Reshaping a minibinder against RimI

The target is ribosomal protein S18 acetylase RimI from Pseudomonas.

Target sequence: MGFYLRAATDLDLPFARTLTHEAMNRYYLQYDLLWSDHGFDVAWASRENWLICQDETVMGFISVSRDSRALYIRELHLLERCRKQGAGSWVLQQMVLKARAQGLGLLRLTVFKTNPAKGLYQRQGLSIVGEEDCFWRMERVCQAGAVD

Starting minibinder: EDEDEDEDENIEILKIKRDGNKIEFLVELNGKLFDAIKEGDEIVVFPIMEMSKKEAIKAFDKGNISQAPGYNPYVKTKDQKKIEKLVKDV

Folding the sequences together gives this model.
């Protein structure tokens, strides 16, 4: 059964907000970061948001932005019951293709140093290129013909 | 002046932009940059990472600071509180 992306609308915002808070609250508490529904909503409005789907079922969402060089993954969350089915790997592969289609050379993200999702990103070709506070900065090359 | 003499923090409003009921601030706190948005009594603060002060001022003036690559929706609680104190009476 195939995964696909569906463009999110503001009707999906409560789902995305709740999923993000549930997935990340442990890190907010660990690092003394403030959660604010309004702060999430402001960020949502400035991002490009997609639902991750399989067989008419919403599995999670991904939130991205871009500059002239890179596509940035700002949020990537799967429902707990939907994890470990290959959707995370698949969506990261889709982001590489998206970056290439947009003429962007890099896929970038930040990840909490204690978040095991780092392993998924490394398996998908991202490497640590820096750090800031409680985050690793990770990136990979996306240009056609680049070594994966 | 009855100042707090033991405060060792460097905090400064670099830019202010007013638009109706909304006031937006570019703030530097101990070498870190923040976008603060005040609407009535509600204040939301976003760290700005991976951007120099000059770049942040330029993006702020152009009105697209929230699209910056290092714009982070999650701020440390202590930084939120310090920035709230700075801007709440503006």
């Amino acid at each position: 059964m195939g995964f696909y992306l569906r463009a999110a609308t503001d009707l999906d915002l409560p789902f995305a907000r709740t999923l993000t808070h549930e997935a990340m609250n442990r890190y907010y508490l660990q690092y003394d970061l403030l959660w604010s529904d309004h702060g999430f909503d402001v960020a949502w409005a400035s991002r490009e948001n997609w639902l991750i789907c399989q067989d008419e079922t919403v599995m999670g969402f991904i939130s991205v932005s871009r500059d002239s060089r890179a596509l940035y993954i700002r949020e990537l969350h799967l429902l707990e019951r939907c994890r470990k089915q290959g959707a995370g790997s698949w969506v990261l592969q889709q982001m590489v293709l998206k970056a290439r289609a947009q003429g962007l050379g890099l896929l970038r993200l930040t990840v909490f140093k204690t978040n095991p999702a780092k392993g998924l990103y490394q398996r998908q070709g991202l490497s640590i290129v820096g750090e800031e506070d409680c985050f690793w900065r990770m990136e990979r090359v996306c240009q056609a013909g680049a070594v994966d | 002046e009855d100042e707090d003499e033991d405060e060792d923090e460097n905090i400064e409003i670099l830019k202010i932009k007013r638009d109706g009921n909304k006031i937006e601030f570019l703030v530097e706190l101990n070498g870190k940059l923040f976008d603060a948005i005040k609407e009535g009594d509600e204040i939301v603060v976003f760290p700005i990472m991976e951007m120099s002060k000059k770049e942040a001022i330029k993006a702020f003036d152009k009105g697209n600071i929230s699209q910056a690559p290092g714009y982070n929706p999650y701020v440390k609680t202590k930084d939120q509180k310090k920035i709230e104190k700075l801007v709440k009476d503006v």

Every structure and outcome here is computed, with designs judged at their predicted interface, and nothing is measured.

The first mutant carries E42I, P69I, V75L and Q80E. The binder's Glu42 rests on target His38, Pro69 contacts target Tyr72 and Arg74, and Val75 and Gln80 lie against target Leu34. The mutant comes out far behind the starting design in the prediction. It has no reliable pose, so the cause cannot be traced.

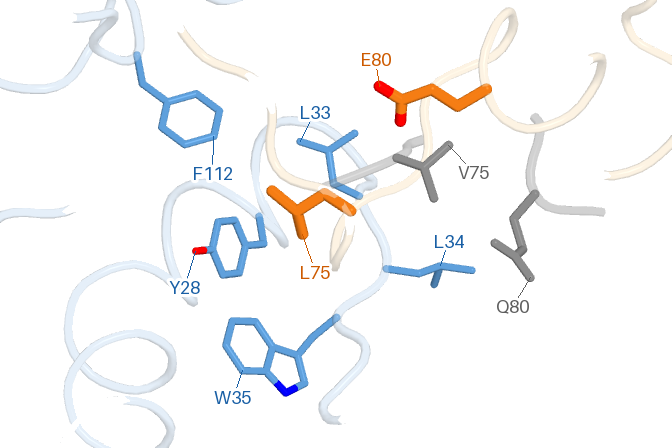
V75L and Q80E near target Leu33, Leu34 and Trp35, with old side chains in gray, new ones in orange and target residues in blue. Each close-up shows one of several predicted models, with close polar atoms joined by dashes; the text goes by what most predictions agree on, which may be fewer bonds.

Next come V44D, E50N, G70A and P73E. Val44 sits against the target's His38 and Gly39, Glu50 forms a salt bridge with its Arg137, and Gly70 and Pro73 only graze it. The set is predicted to be severely damaging. The placement is uncertain, though burying a charge where valine sat could be costly.

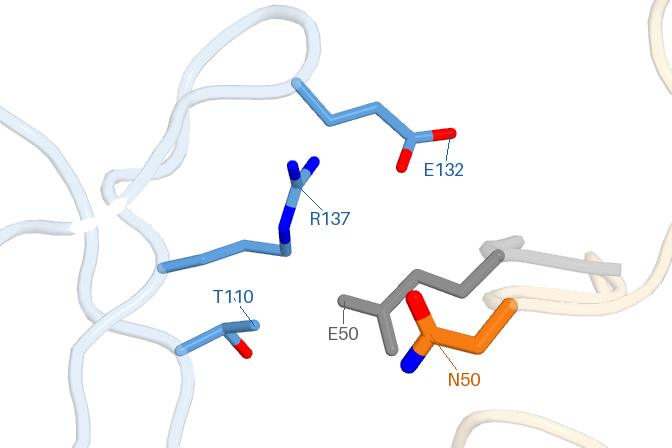
E50N overlaid on the starting pose, near target Glu132 and Arg137.

Another mutant combines E42N, F46Y, E50Q and K78Q. Glu42 and Phe46 lie along a target helix, Phe46 covering its Gly39 and Val42. Glu50 pairs with target Arg137, and Lys78 has no lasting contact. This design also falls far behind in the prediction, with no trustworthy pose to explain why.

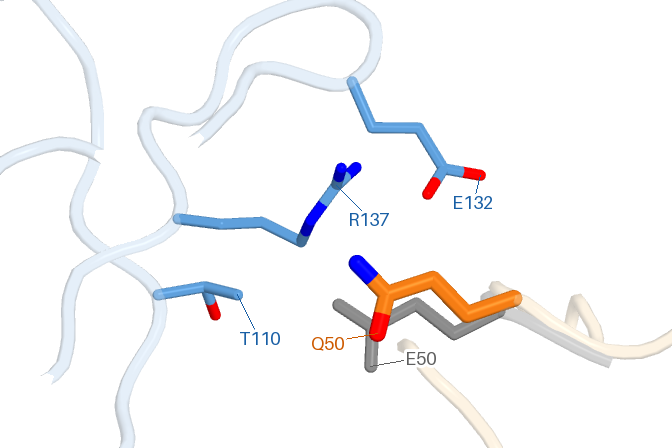
E50Q overlaid on the starting pose, beside target Glu132 and Arg137.

P73L, Y74H and T77K alter a binder loop and the adjoining helix. Pro73 skims target Ala43 and Glu75, Tyr74 hydrogen-bonds to target Tyr28 and Glu75, and Thr77 hydrogen-bonds to target Asp32. The combination is predicted to be strongly advantageous and becomes the current lead.

Leu73 settles onto the target's Gly39, Phe40 and Ala43, and its backbone bonds to target Tyr28. His74 gives up the tyrosine's hydrogen bonds but nestles among target Tyr28, Leu33, Phe112 and Phe135. Lys77 keeps a backbone bond to target Asp32 and lies along the stretch from there to Leu34. Better coverage of nonpolar surface probably helps, although no single replacement can take the credit.

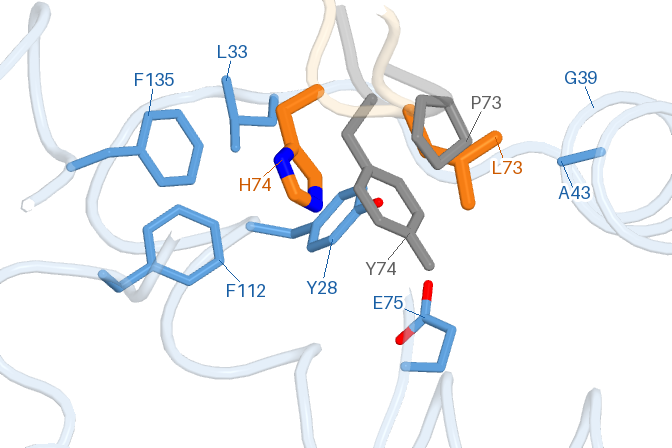
Y74H and P73L among target Tyr28, Gly39, Ala43, Phe112 and Phe135.

On this new background come E39R, E42D, V44L and Y71E. Glu39, Glu42 and Val44 face target His38, while Tyr71 brushes target Arg47 and Arg74. The prediction puts the mutant far behind. Arg39 and Asp42 offer little or no contact, Glu71 stays peripheral, and Leu44 extends to target Val42. The larger leucine may sit awkwardly against the helix, but the contacts give no clear explanation.

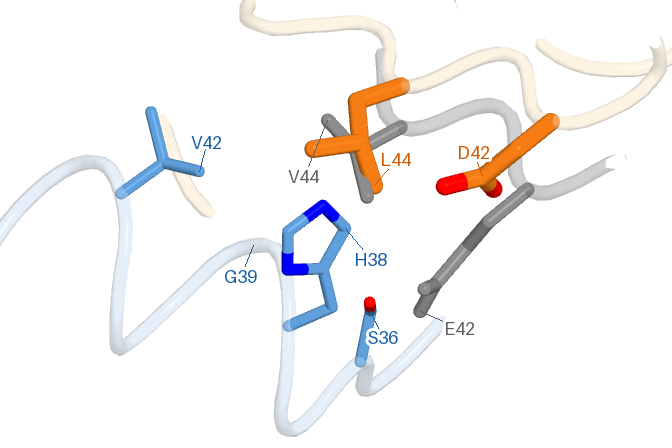
V44L and E42D facing target His38, Gly39 and Val42.

Q67Y, H74M and V75W follow. Gln67 is at the edge of the interface, His74 occupies the target's aromatic cluster, and Val75 pairs its backbone with target Leu34. Together they are predicted to be very damaging. No dependable pose emerges, so it is only a guess that the cluster prefers a ring or that tryptophan is too bulky.

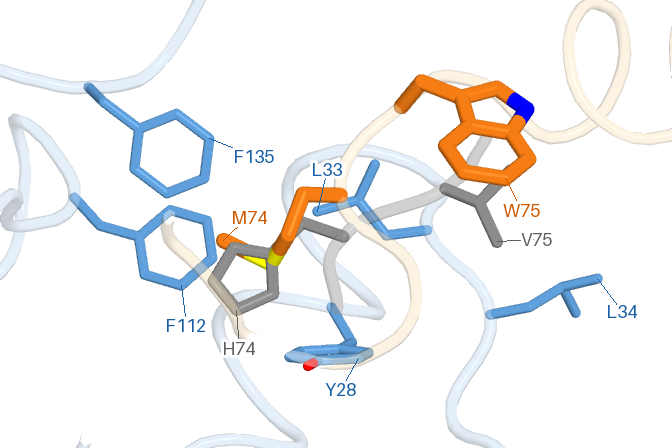
H74M and V75W near target Tyr28, Leu34, Phe112 and Phe135.

The next mutant has E42I, M49S, Q67N and Q80Y. Glu42 leans on target His38, Met49 on target Glu132 and Phe135, and Gln80 on target Leu34, while Gln67 makes only glancing contact. It comes out ahead in the prediction and takes over as the current lead.

Ser49 adds a hydrogen bond to target Glu132, whose carboxylate is a natural partner for a hydroxyl. Ile42 and Tyr80 keep their predecessors' partners but offer more nonpolar surface, and Asn67 remains marginal. Any of these could contribute. E42I also appeared in the first mutant, which shows how a losing combination can conceal an acceptable replacement.

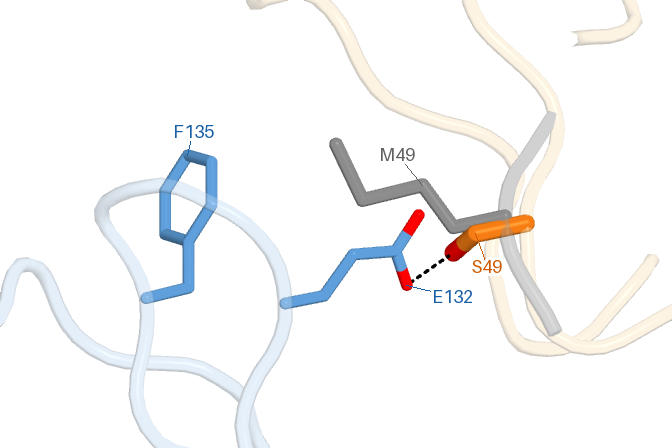
M49S beside target Glu132 and Phe135.

E50Q, A68M, Y71K and Y80H are then made together. In the current lead, Glu50 has a salt bridge to target Arg108, Ala68 bonds through its backbone to target Arg74, Tyr71 is peripheral, and Tyr80 covers target Leu34. The mutant comes out behind in the prediction. His80 keeps its contact, and the backbone of Lys71 bonds to target Arg74 while that of Met68 no longer does. Neutral Gln50 cannot keep the salt bridge, a plausible part of the cost.

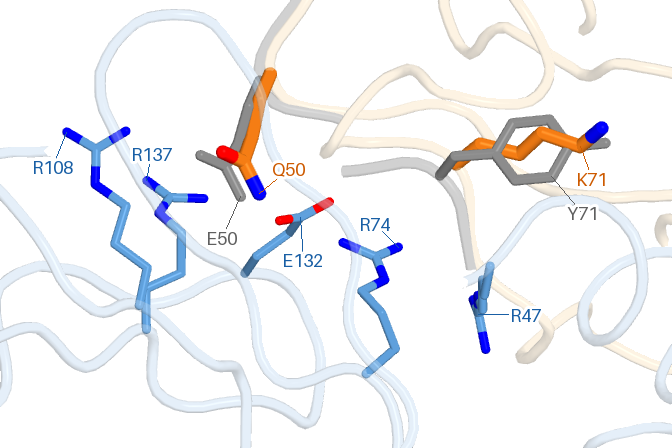
E50Q and Y71K with target Arg74, Arg108 and Arg137.

F46Q, E50V and L73S replace the binder's two large nonpolar groups around target Gly39, along with the acid paired with target Arg108. Heavy damage is predicted. Gln46 hydrogen-bonds to the backbone of target Gly39, but the phenylalanine's packing is gone, Ser73 hardly reaches the target, and Val50 has no salt bridge. Glycine leaves a bare patch on a helix, and these polar residues probably cover it poorly.

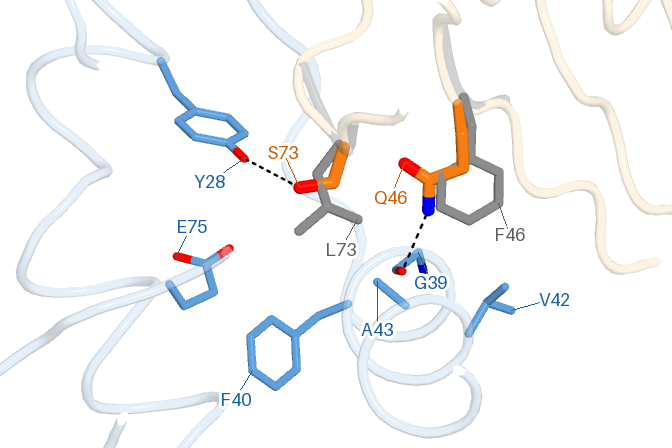
L73S and F46Q around target Gly39, Phe40, Val42 and Ala43.

Another mutant brings F46S, N67W, P69R and Y71Q. Phe46 covers the target helix, Pro69 sits on target Tyr72 with a backbone bond to Arg74, and Asn67 and Tyr71 are on the fringe. It trails far behind in the prediction. Ser46 loses contact, Arg69 merely brushes target Asp67, and Trp67 and Gln71 add little. Losing two packing sites at once is the likely trouble.

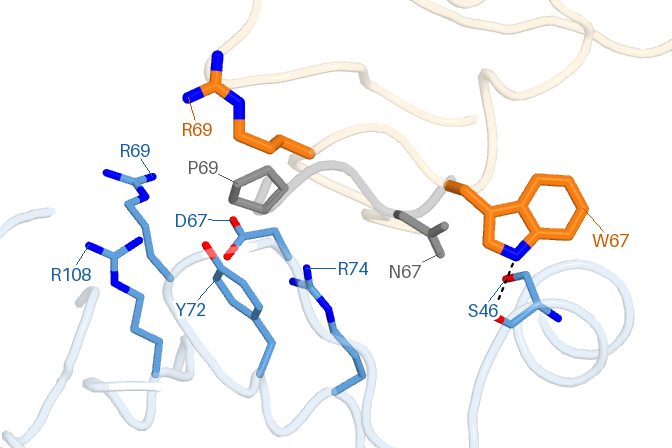
N67W and P69R near target Ser46, Asp67, Tyr72 and Arg74.

Next are I37V, A68L, P69Y and K76V. Ile37 skims target Val42, and Ala68 and Pro69 bond through their backbones to target Arg74. Lys76 lies on target Leu33 and forms a salt bridge with Asp133. The predicted result is a large step back.

Both backbone bonds survive, and Tyr69 reaches widely, hydrogen-bonding to the backbone of target Leu109 and Met138. However, Val76 loses the salt bridge and most of its packing, and Leu73 slips off target Gly39 and loses its bond to Tyr28. The tyrosine's new contacts apparently cannot offset these losses.

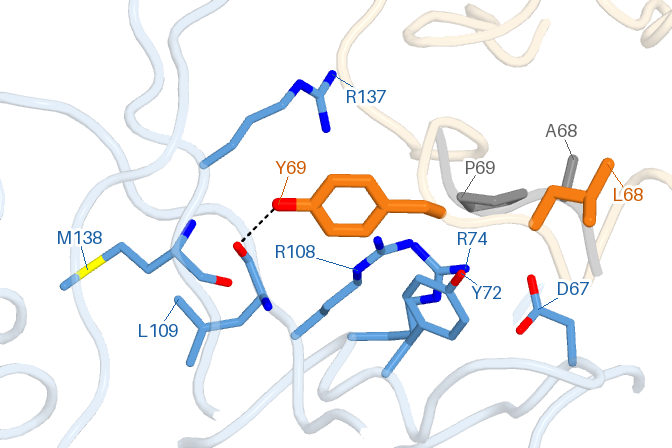
P69Y and A68L with target Tyr72, Arg74, Leu109 and Met138.

F46N, E50L and K76I change the ring over target Gly39 and the binder's partners for target Arg108 and Asp133. This mutant lands far behind in the prediction. Asn46 has no stable contact, Ile76 only grazes the target, and both salt bridges vanish. Leu73 also leaves target Gly39, so uncovered surface and lost charge pairs probably add up.

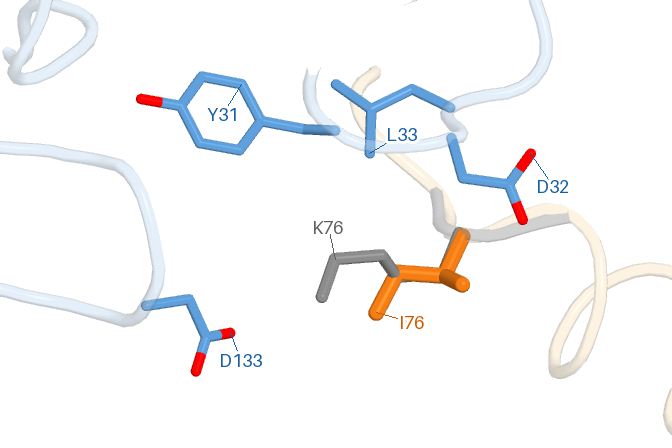
K76I beside target Asp32, Leu33 and Asp133.

E24S, E50R and P69D come next. Glu24 has no regular contact, Glu50 pairs with target Arg108, and Pro69 rests on target Tyr72. The set is predicted to be tolerated, finishing about level, and the current lead stays.

Arg50 forms a salt bridge with target Glu132, despite the like charge of nearby Arg137. Asp69 takes over target Arg108 while preserving the proline's contacts. This patch of the target offers both charges, so the rearranged pairs may compensate for the original one.

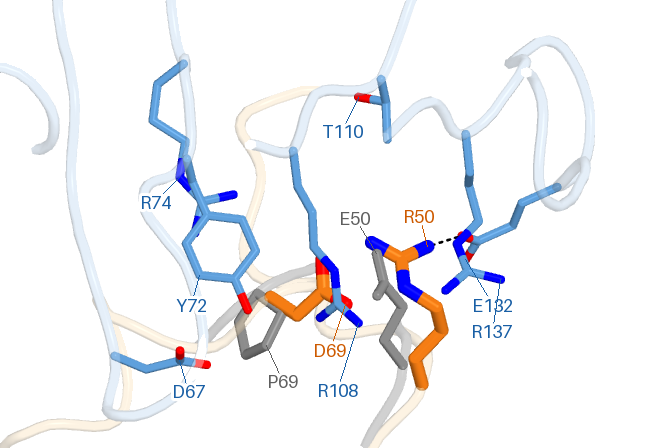
P69D and E50R among target Tyr72, Arg108, Glu132 and Arg137.

The following mutant holds E50I, A68T, K76R and Y80R. The old residues contact target Arg108, Arg74, Asp133 and Leu34, respectively. It is predicted to be highly damaging. Arg76 preserves its salt bridge and Arg80 still lies on target Leu34, but Ile50 and Thr68 lose their polar links, and Leu73 loses its hold on target Tyr28 and Ala43. Those losses seem likelier causes than the conservative change at position 76.

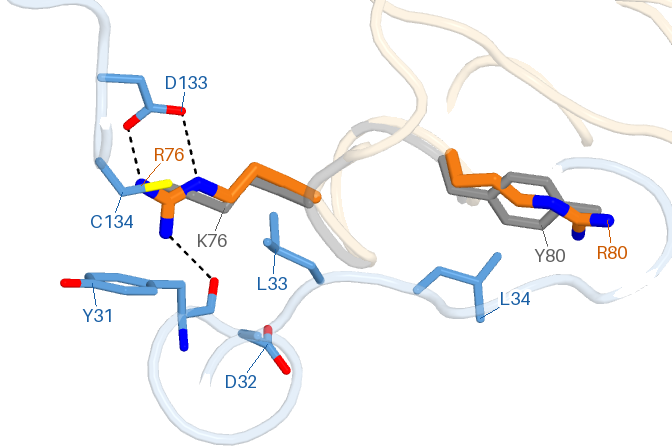
K76R and Y80R along target Tyr31, Leu33, Leu34 and Asp133.

F46W, P69V and V75T alter residues that contact target Gly39 and Val42, Tyr72 and Arg74, and Leu34, in that order. The prediction leaves this mutant far behind. Trp46 and Thr75 retain their partners, while Val69 stays on target Tyr72 but drops the backbone bond to Arg74. Proline's rigidity may help shape the loop, though tolerance of Asp69 suggests it is not essential. The contacts hardly explain so large a loss.

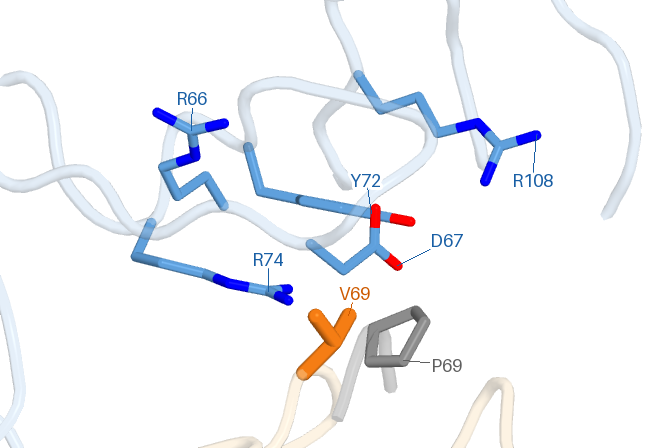
P69V near target Asp67, Tyr72 and Arg74.

With E39G, V44A and S49L, the affected residues are Glu39 at the edge of target His38, Val44 against target His38 and Gly39, and Ser49 bonded to target Glu132. A large setback is predicted. Gly39 of the binder loses touch, Ala44 scarcely reaches the helix, and Leu49 cannot make the hydrogen bond. Looser packing and the missing hydroxyl could both matter.

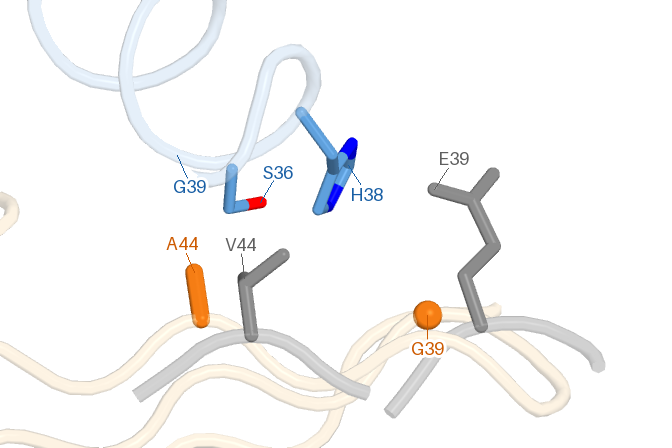
V44A and E39G facing target Ser36, His38 and Gly39.

E39N, F46S and E50Y replace a light contact with target His38, the ring over target Gly39 and Val42, and the partner of target Arg108. The mutant comes out far behind in the prediction. Tyr50 hydrogen-bonds to target Glu132 and Arg137, but Asn39 and Ser46 have no lasting contact, and Lys76 loses its salt bridge. Again, new hydrogen bonds seem unable to repay lost packing and charge pairs.

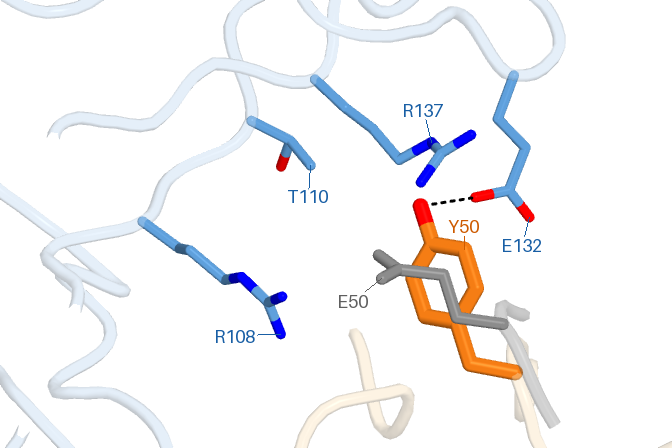
E50Y among target Arg108, Glu132 and Arg137.

The best design overall carries P73L, Y74H and T77K plus E42I, M49S, Q67N and Q80Y. It comes out far ahead of the start in the prediction, with a confidently modelled interface.

Final sequence: EDEDEDEDENIEILKIKRDGNKIEFLVELNGKLFDAIKEGDIIVVFPISEMSKKEAIKAFDKGNISNAPGYNLHVKKKDYKKIEKLVKDV

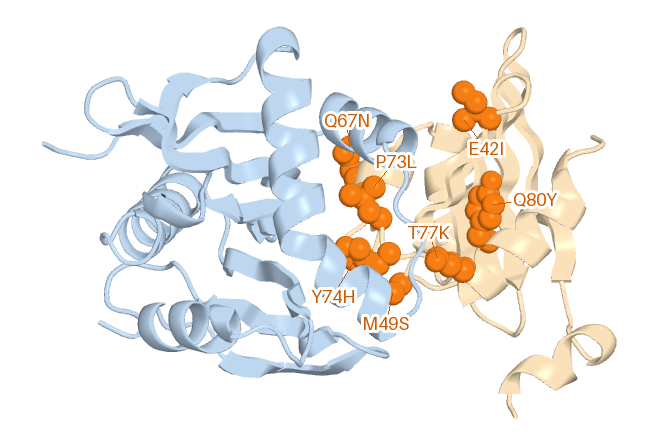
The final complex, with the target in pale blue, the binder in pale orange and side chains that differ from the start as orange spheres.

The predictions favor a binder that covers the target helix from His38 to Ala43 with snug nonpolar side chains: Ile42, Val44, Phe46 and Leu73. They also favor His74 in the target's aromatic cluster, Lys77 and Tyr80 against target Leu34, and backbone bonds from Ala68 and Pro69 to target Arg74 and from Val75 and Lys77 to the target's Asp32 to Leu34 loop. Around these, the preferred polar partners are a small hydroxyl at binder position 49 for target Glu132, a positive charge at 76 for target Asp133, and an acid at 50, or perhaps 69, for target Arg108.

They disfavor small or polar residues at binder positions 44, 46 and 73, uncharged ones at 50 and 76, and added bulk that disturbs the loop's backbone bonds. Since every mutant changes several residues, these preferences are inferences from combinations.